# Side-chain changes in a nanobody against TusA

The nanobody covers a surface of the bacterial sulfurtransferase TusA formed by helices and a neighbouring loop. This surface mixes hydrophobic side chains with basic and acidic ones.

Target sequence: MEELDLRGLICPLPVLKARKRLAGLPPGARVRILATDPKAREDFRHFCEVAGHRLLAVREEGGGVLVIEIERGG

Starting nanobody sequence: EVQLLESGGGLVQPGGSLRLSCAASGFTDEDALMSWVRQAPGKGPEWVSGILVFSGYPYYADSVKGRFTISRDNSKNTLYLQMNSLRAEDTAVYYCAKGVMRGNELYLDYRGQGTLVTVSS

Folding the sequences together gives this model.
């Protein structure tokens, strides 16, 4: 599973970077995203809905880090 | 060539509403963030709201959240800002702007000439 470290970035930058990374991967590929902007939770939920990706997990870890796991649709 | 043409500004009483429009042309960048930025007299520019072109997902500054609504008509490539419950502190020149991601930063690389909104009794 590829990991994309987007901690310290302010929305919408995490979604824009994740969109670019996922576009270069085959359907069914999974990516783990690290983010610290609290808006990222809703941003990624909406991104997956619009782009047709599967939101596998969103969990909160120590230090205000969101861990978001996405499976590329399509 | 990117062109951004704002309209819809004017004089309005506190508590009133205005709808700003921005006709946009000359770009196809799906990664763009289309934004409204305002500059009040004697102050620096303040980002107000933005919308992602590819998804239509909106973002708002805390100062306008719940009062302003950003939207975009994809068929006409037109950006809108519905401003409700206007206050004197909303008085500013409002600019339509196009942003792009460069590295880990978002840059506003094009801006219109602006439309004046005055909120006064």
């Amino acid at each position: 599973m590829e990991e994309l470290d987007l901690r310290g970035l302010i929305c919408p930058l995490p979604v824009l970077k994740a969109r670019k990374r996922l576009a270069g991967l085959p359907p069914g590929a999974r990516v783990r995203i690290l983010a610290t902007d609290p808006k990222a939770r809703e941003d990624f939920r909406h991104f997956c809905e619009v782009a047709g990706h599967r939101l596998l997990a969103v969990r909160e870890e120590g230090g205000g880090v969101l861990v978001i796991e996405i499976e590329r649709g399509g | 060539e990117v062109q951004l043409l704002e309209s819809g500004g004017g004089l309005v009483q506190p508590g009133g509403s205005l709808r700003l429009s921005c006709a946009a042309s000359g770009f196809t960048d799906e990664d763009a963030l289309m934004s409204w930025v305002r500059q009040a007299p004697g102050k620096g520019p303040e980002w107000v709201s933005g919308i992602l072109v590819f998804s239509g997902y909106p973002y708002y500054a805390d100062s306008v959240k719940g009062r302003f609504t950003i939207s975009r008509d994809n068929s006409k490539n037109t950006l809108y800002l519905q401003m409700n419950s206007l206050r004197a502190e909303d008085t500013a020149v409002y600019y339509c702007a196009k942003g792009v991601m460069r590295g880990n930063e978002l840059y506003l690389d094009y801006r219109g000439q602006g439309t004046l909104v005055t909120v006064s009794s």

All structures and binding effects described here come from a structure prediction model, not from laboratory measurement. Residues are numbered sequentially along each chain, not by an antibody scheme. Each mutant is made from, and compared with, the parent sequence, meaning the best design so far.

## 1. Mutant Y59N

Does Y59N, in CDR2, turn this nanobody into a better or a worse binder?

Result: A far worse binder, by prediction. In the parent sequence, binder Tyr59 rests against target Pro12 and Asp43 and forms a hydrogen bond to Asp43. The mutant cannot be placed on the target with confidence. Asparagine can form hydrogen bonds, but it is probably too short to reach Asp43 as tyrosine does.

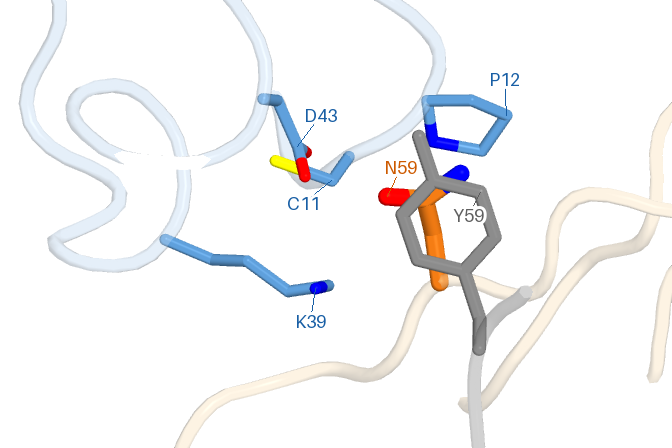
Y59N is shown with target Cys11, Pro12, Lys39 and Asp43, with the old side chain gray, the new one orange and the target residues blue. Each close-up shows one of several predicted models, with close polar atoms joined by dashes; some don't hold up in repeat predictions, and the text doesn't count them.

## 2. Mutant L52M

Consider L52M, in CDR2. Does it raise, lower or preserve binding?

Result: It lowers predicted binding. Binder Leu52 sits against the hydrophobic target residues Pro12 and Leu16, whereas the methionine mutant has no reliable bound arrangement. Both side chains are nonpolar, so the branched shape of leucine may matter here.

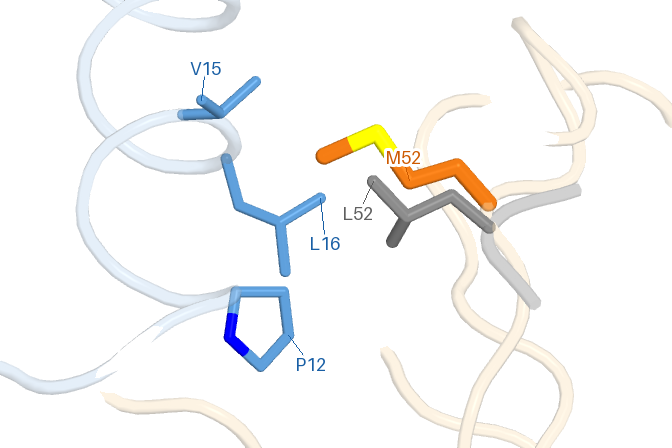
L52M is shown with target Pro12, Val15 and Leu16.

## 3. Mutant G103D

After G103D, in CDR3, does the nanobody bind more or less tightly?

Result: Less tightly, the model suggests. The backbone of binder Gly103 forms a hydrogen bond with target Lys17. An aspartate might seem a natural partner for that lysine, yet the mutant's placement is uncertain. The loop may need the small size or backbone freedom of glycine.

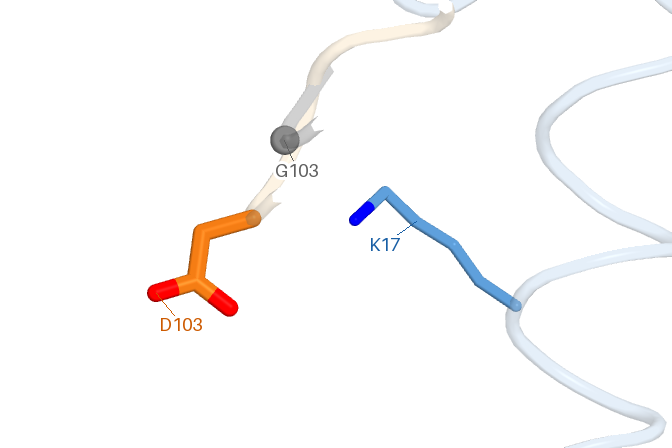
G103D is shown with target Lys17.

## 4. Mutant Y57R

Is Y57R, in CDR2, bad news for binding?

Result: No, it is predicted to be good news. Binder Tyr57 lies against target Glu42 and His46. Arg57 keeps those contacts and also reaches target Asp43, forming a salt bridge, so its positive charge probably suits this acidic patch. An unfavorable approach between binder framework Lys65 and target Lys39 also disappears. This mutant becomes the parent sequence.

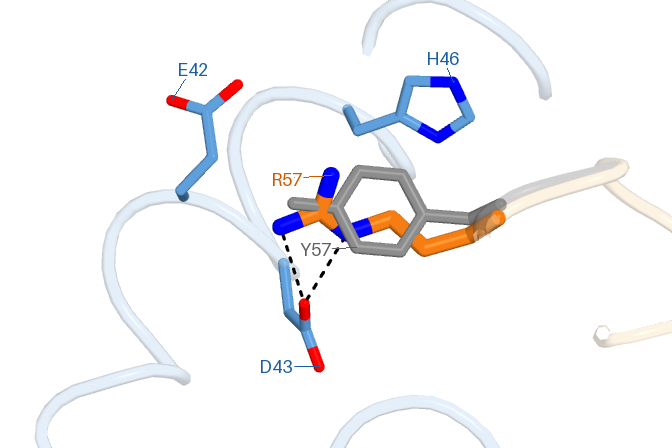
Y57R is shown with target Glu42, Asp43 and His46.

## 5. Mutant M101I

Is there any binding benefit from M101I, in CDR3?

Result: None; it is a predicted liability. Like Met101, binder Ile101 touches target Leu13, Leu16 and Lys17. Elsewhere, binder Phe54 gains contact with target Val50, while binder Arg57 loses contact with target Glu42. These shifts do not clearly explain the decline.

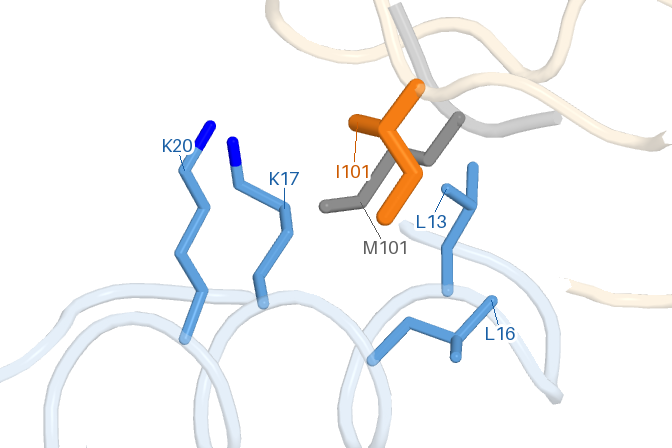
M101I is shown with target Leu13, Leu16, Lys17 and Lys20.

## 6. Mutant M101P

What would you expect M101P to do to the strength of binding, if anything?

Result: Probably nothing, as the prediction is about the same. Binder Pro101 still meets target Leu13 and Leu16 but gives up methionine's contact with Lys17, and binder Asn104 loses its hydrogen bond to that lysine. Proline may compensate by stiffening the loop, though the contacts cannot show this. The parent sequence keeps Met101.

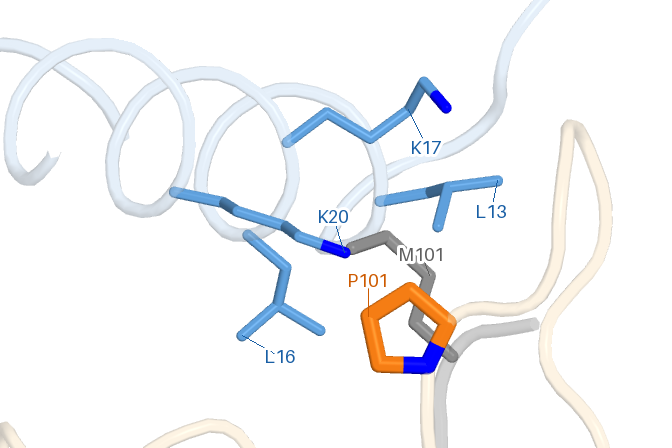
M101P is shown with target Leu13, Leu16, Lys17 and Lys20.

## 7. Mutant E105L

Does E105L, in CDR3, make a better or a worse binder?

Result: Neither; predicted binding stays comparable. Binder Glu105 only grazes target Leu13, and leucine does the same. A hydrophobic side chain apparently gains little with so marginal a contact, and the change is not kept.

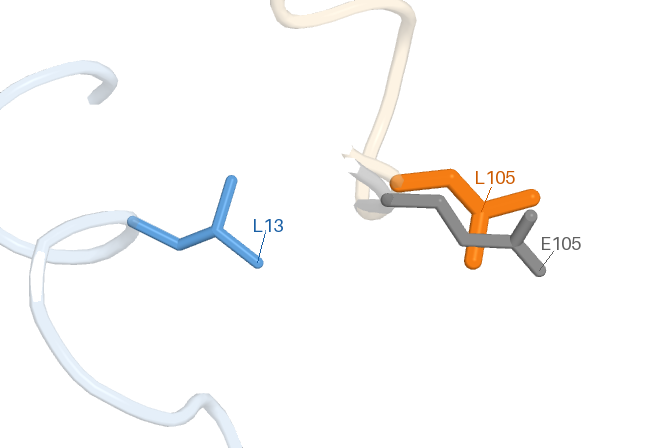
E105L is shown with target Leu13.

## 8. Mutant E30D

Consider E30D, in CDR1. Does it raise, lower or preserve binding?

Result: It preserves computed binding. Binder Glu30 forms a salt bridge with target Arg19, and so does the shorter Asp30. The pairing seems to tolerate either length of acidic side chain. The parent sequence retains Glu30.

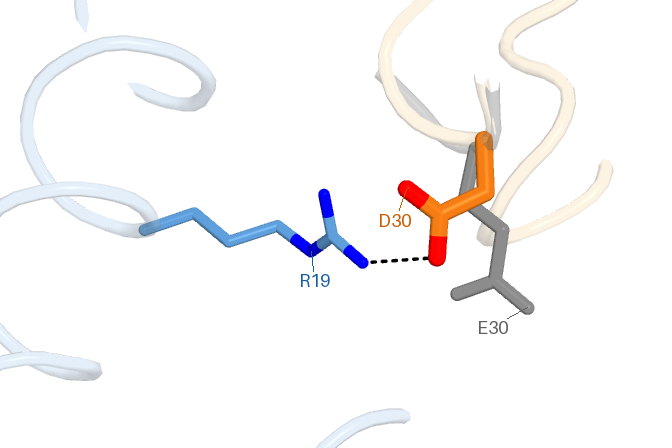
E30D is shown with target Arg19.

## 9. Mutant L52V

After L52V, in CDR2, does the nanobody hold the target more or less tightly?

Result: Less tightly, according to the model. Binder Val52 keeps leucine's contact with target Pro12 but no longer reaches Leu16. The salt bridge from binder Glu30 to target Arg19 also goes, as does the contact of binder Arg57 with target Glu42. Together with L52M, this suggests that the site favors both the length and the shape of leucine.

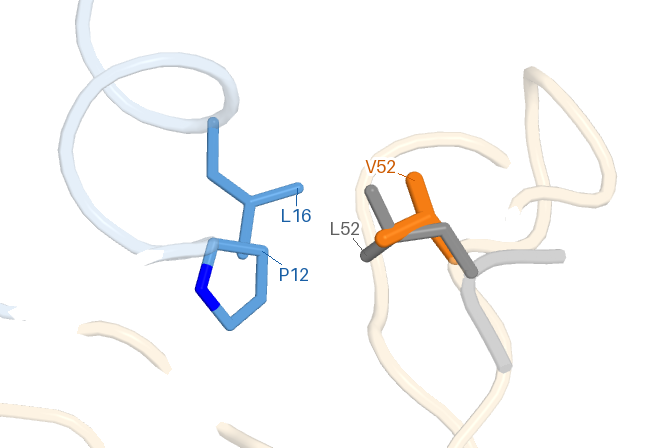
L52V is shown with target Pro12 and Leu16.

## 10. Mutant Y59F

Is Y59F, in CDR2, bad news for binding?

Result: Yes, the predicted loss is large. Binder Phe59 stays against target Pro12 and touches Cys11, but tyrosine's packing and hydrogen bond with target Asp43 are gone. Binder Arg57 also loses contact with target Glu42. Since the change removes only a hydroxyl, and asparagine also fares badly, the position appears to need a ring that holds a hydrogen-bond donor out to Asp43.

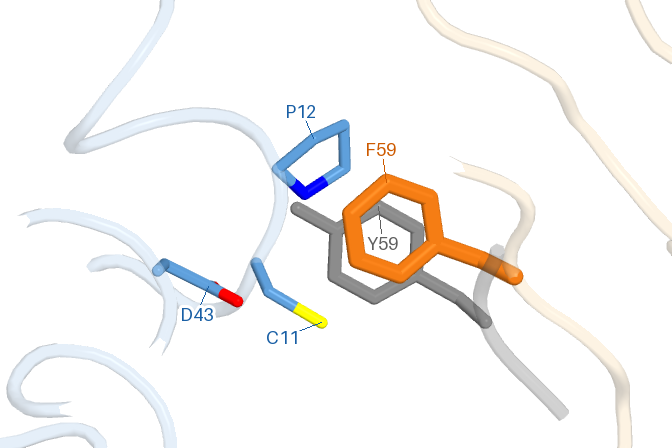
Y59F is shown with target Cys11, Pro12 and Asp43.

## 11. Mutant E105G

Does E105G, in CDR3, bring any binding benefit?

Result: No benefit and no harm are predicted. Binder Gly105, like the glutamate, makes only glancing contact with target Leu13. Glutamate, leucine and glycine all perform similarly, which suggests that this side chain contributes little. The parent sequence stays as it is.

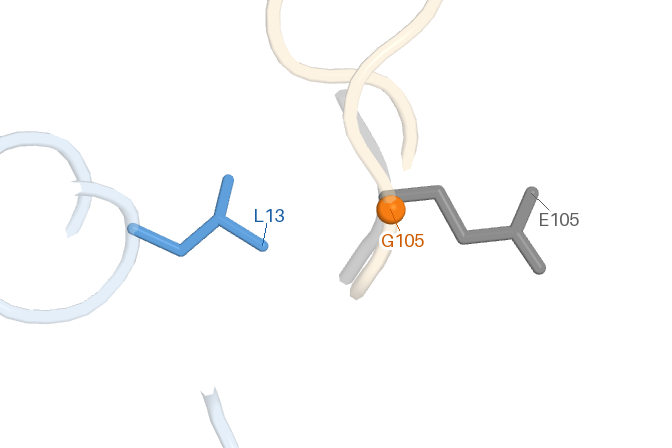
E105G is shown with target Leu13.

## 12. Mutant S55A

What, if anything, should S55A in CDR2 do to the strength of binding?

Result: It is expected to weaken it. Binder Ser55 only brushes target His46 and Val50 in the parent sequence, as does Ala55 in the mutant. However, neighbouring binder Phe54 loses contact with target Val15. The serine hydroxyl may help to position the loop, an indirect role that its own contacts would not reveal.

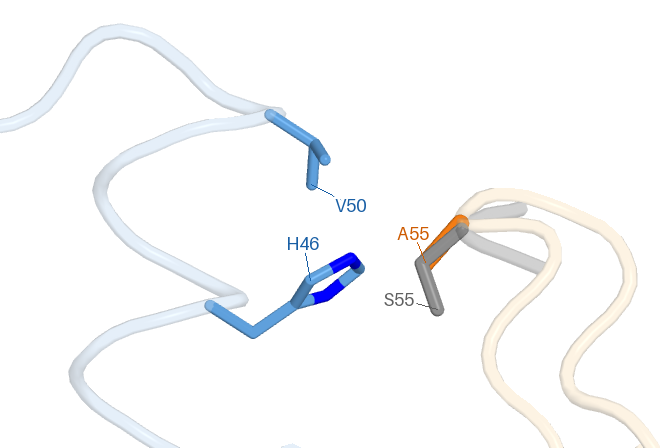
S55A is shown with target His46 and Val50.

## 13. Mutant L33D

Does L33D, in CDR1, give a better or a worse binder?

Result: A much worse binder in the model. Binder Leu33 presses against target Pro12, and with aspartate no dependable complex emerges. The change probably both removes hydrophobic packing and puts a charge against a nonpolar ring that cannot compensate for lost water.

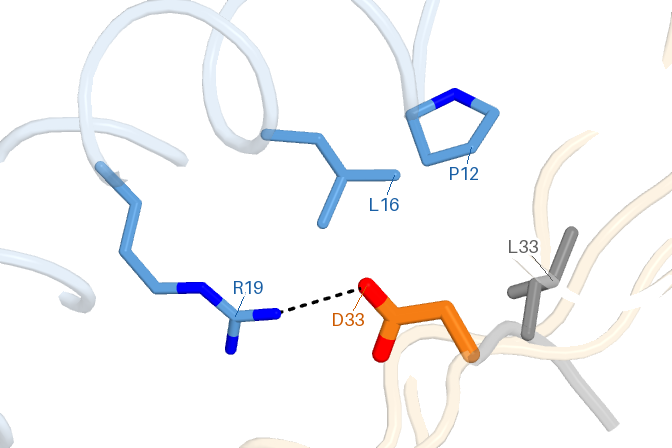
L33D is shown with target Pro12, Leu16 and Arg19.

## 14. Mutant M101Q

Consider M101Q, in CDR3. Does binding rise, fall or hold steady?

Result: Predicted binding falls. Binder Met101 spans target Leu13, Leu16 and Lys17, whereas Gln101 meets only Leu13. A polar amide probably suits these leucines less well than methionine or proline does. Nonpolar character cannot be the whole explanation, because isoleucine also loses ground.

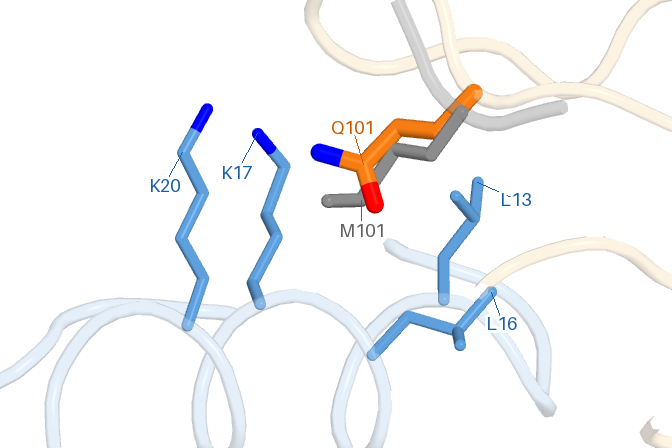
M101Q is shown with target Leu13, Leu16, Lys17 and Lys20.

## 15. Mutant F54S

After F54S, in CDR2, does the nanobody bind more or less tightly?

Result: Far less tightly, by prediction. The ring of binder Phe54 lies against target Val15, Arg19 and Phe47, and the serine mutant has no convincing placement. A small polar side chain presumably cannot replace the broad nonpolar surface that the ring offers these residues.

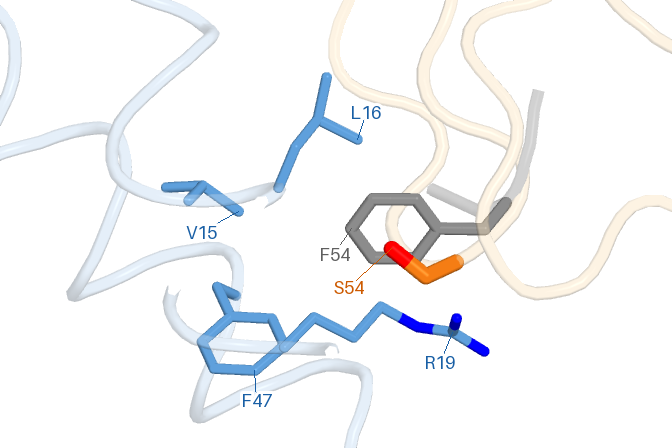
F54S is shown with target Val15, Leu16, Arg19 and Phe47.

## 16. Mutant G99L

Is there any binding benefit from G99L, in CDR3?

Result: Yes, a predicted benefit. Neither Gly99 nor Leu99 of the binder touches the target consistently, so direct contact does not explain it. Binder Tyr59 does gain contact with target Cys11, and leucine may act by filling space within the nanobody or steadying its loops. The change is carried forward.

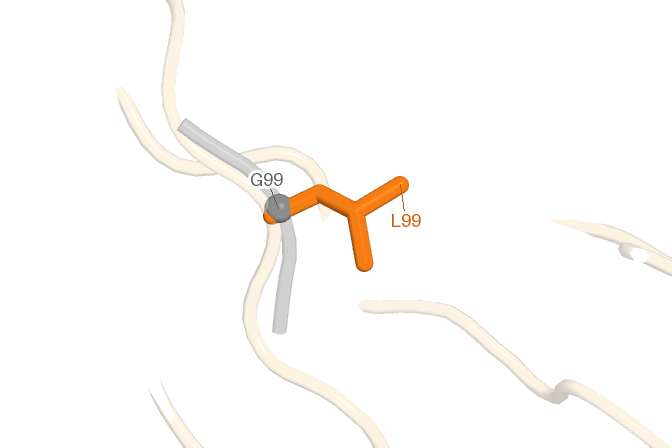
G99L is shown with no target residue close enough to be drawn.

## The resulting design

The best design combines Y57R and G99L and is predicted to bind far better than the starting nanobody, with a confidently modelled interface.

Final sequence: EVQLLESGGGLVQPGGSLRLSCAASGFTDEDALMSWVRQAPGKGPEWVSGILVFSGRPYYADSVKGRFTISRDNSKNTLYLQMNSLRAEDTAVYYCAKLVMRGNELYLDYRGQGTLVTVSS

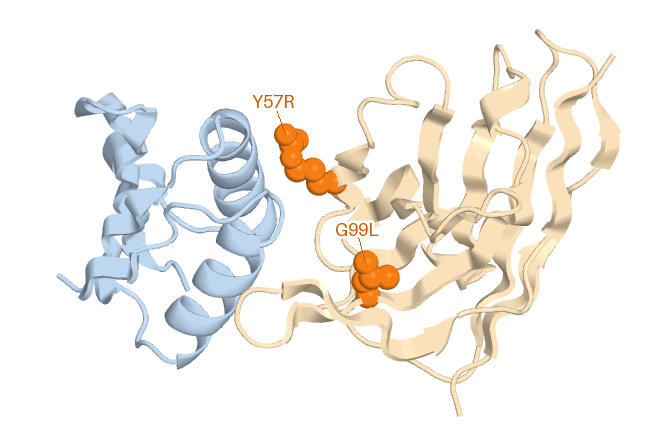
The whole final complex is shown with the target pale blue, the binder pale orange and the side chains changed by Y57R and G99L as orange spheres.

## What TusA wants from a binder

The predictions favor closely fitted hydrophobic side chains over target Pro12, Leu13, Val15, Leu16 and Phe47. On the binder, these are Leu33, Leu52, the aromatic Phe54 and Met101, where proline is also tolerated.

Around them, the predictions favor complementary polar groups. Target Asp43 takes a hydrogen bond from binder Tyr59 and a salt bridge from binder Arg57. Target Arg19 pairs with acidic residues at binder positions 30 and 31, while target Lys17 forms hydrogen bonds with binder Asn104 and the Gly103 backbone. Binder Ser55 and Leu99 seem to help indirectly, and position 105 accepts very different residues.

The changes to avoid most, by prediction, are removing the hydroxyl or the whole phenol group of binder Tyr59, replacing Phe54 with a small polar residue, and placing an acid at position 33. Smaller losses follow from methionine or valine at binder position 52, alanine at 55, isoleucine or glutamine at 101, and aspartate at 103.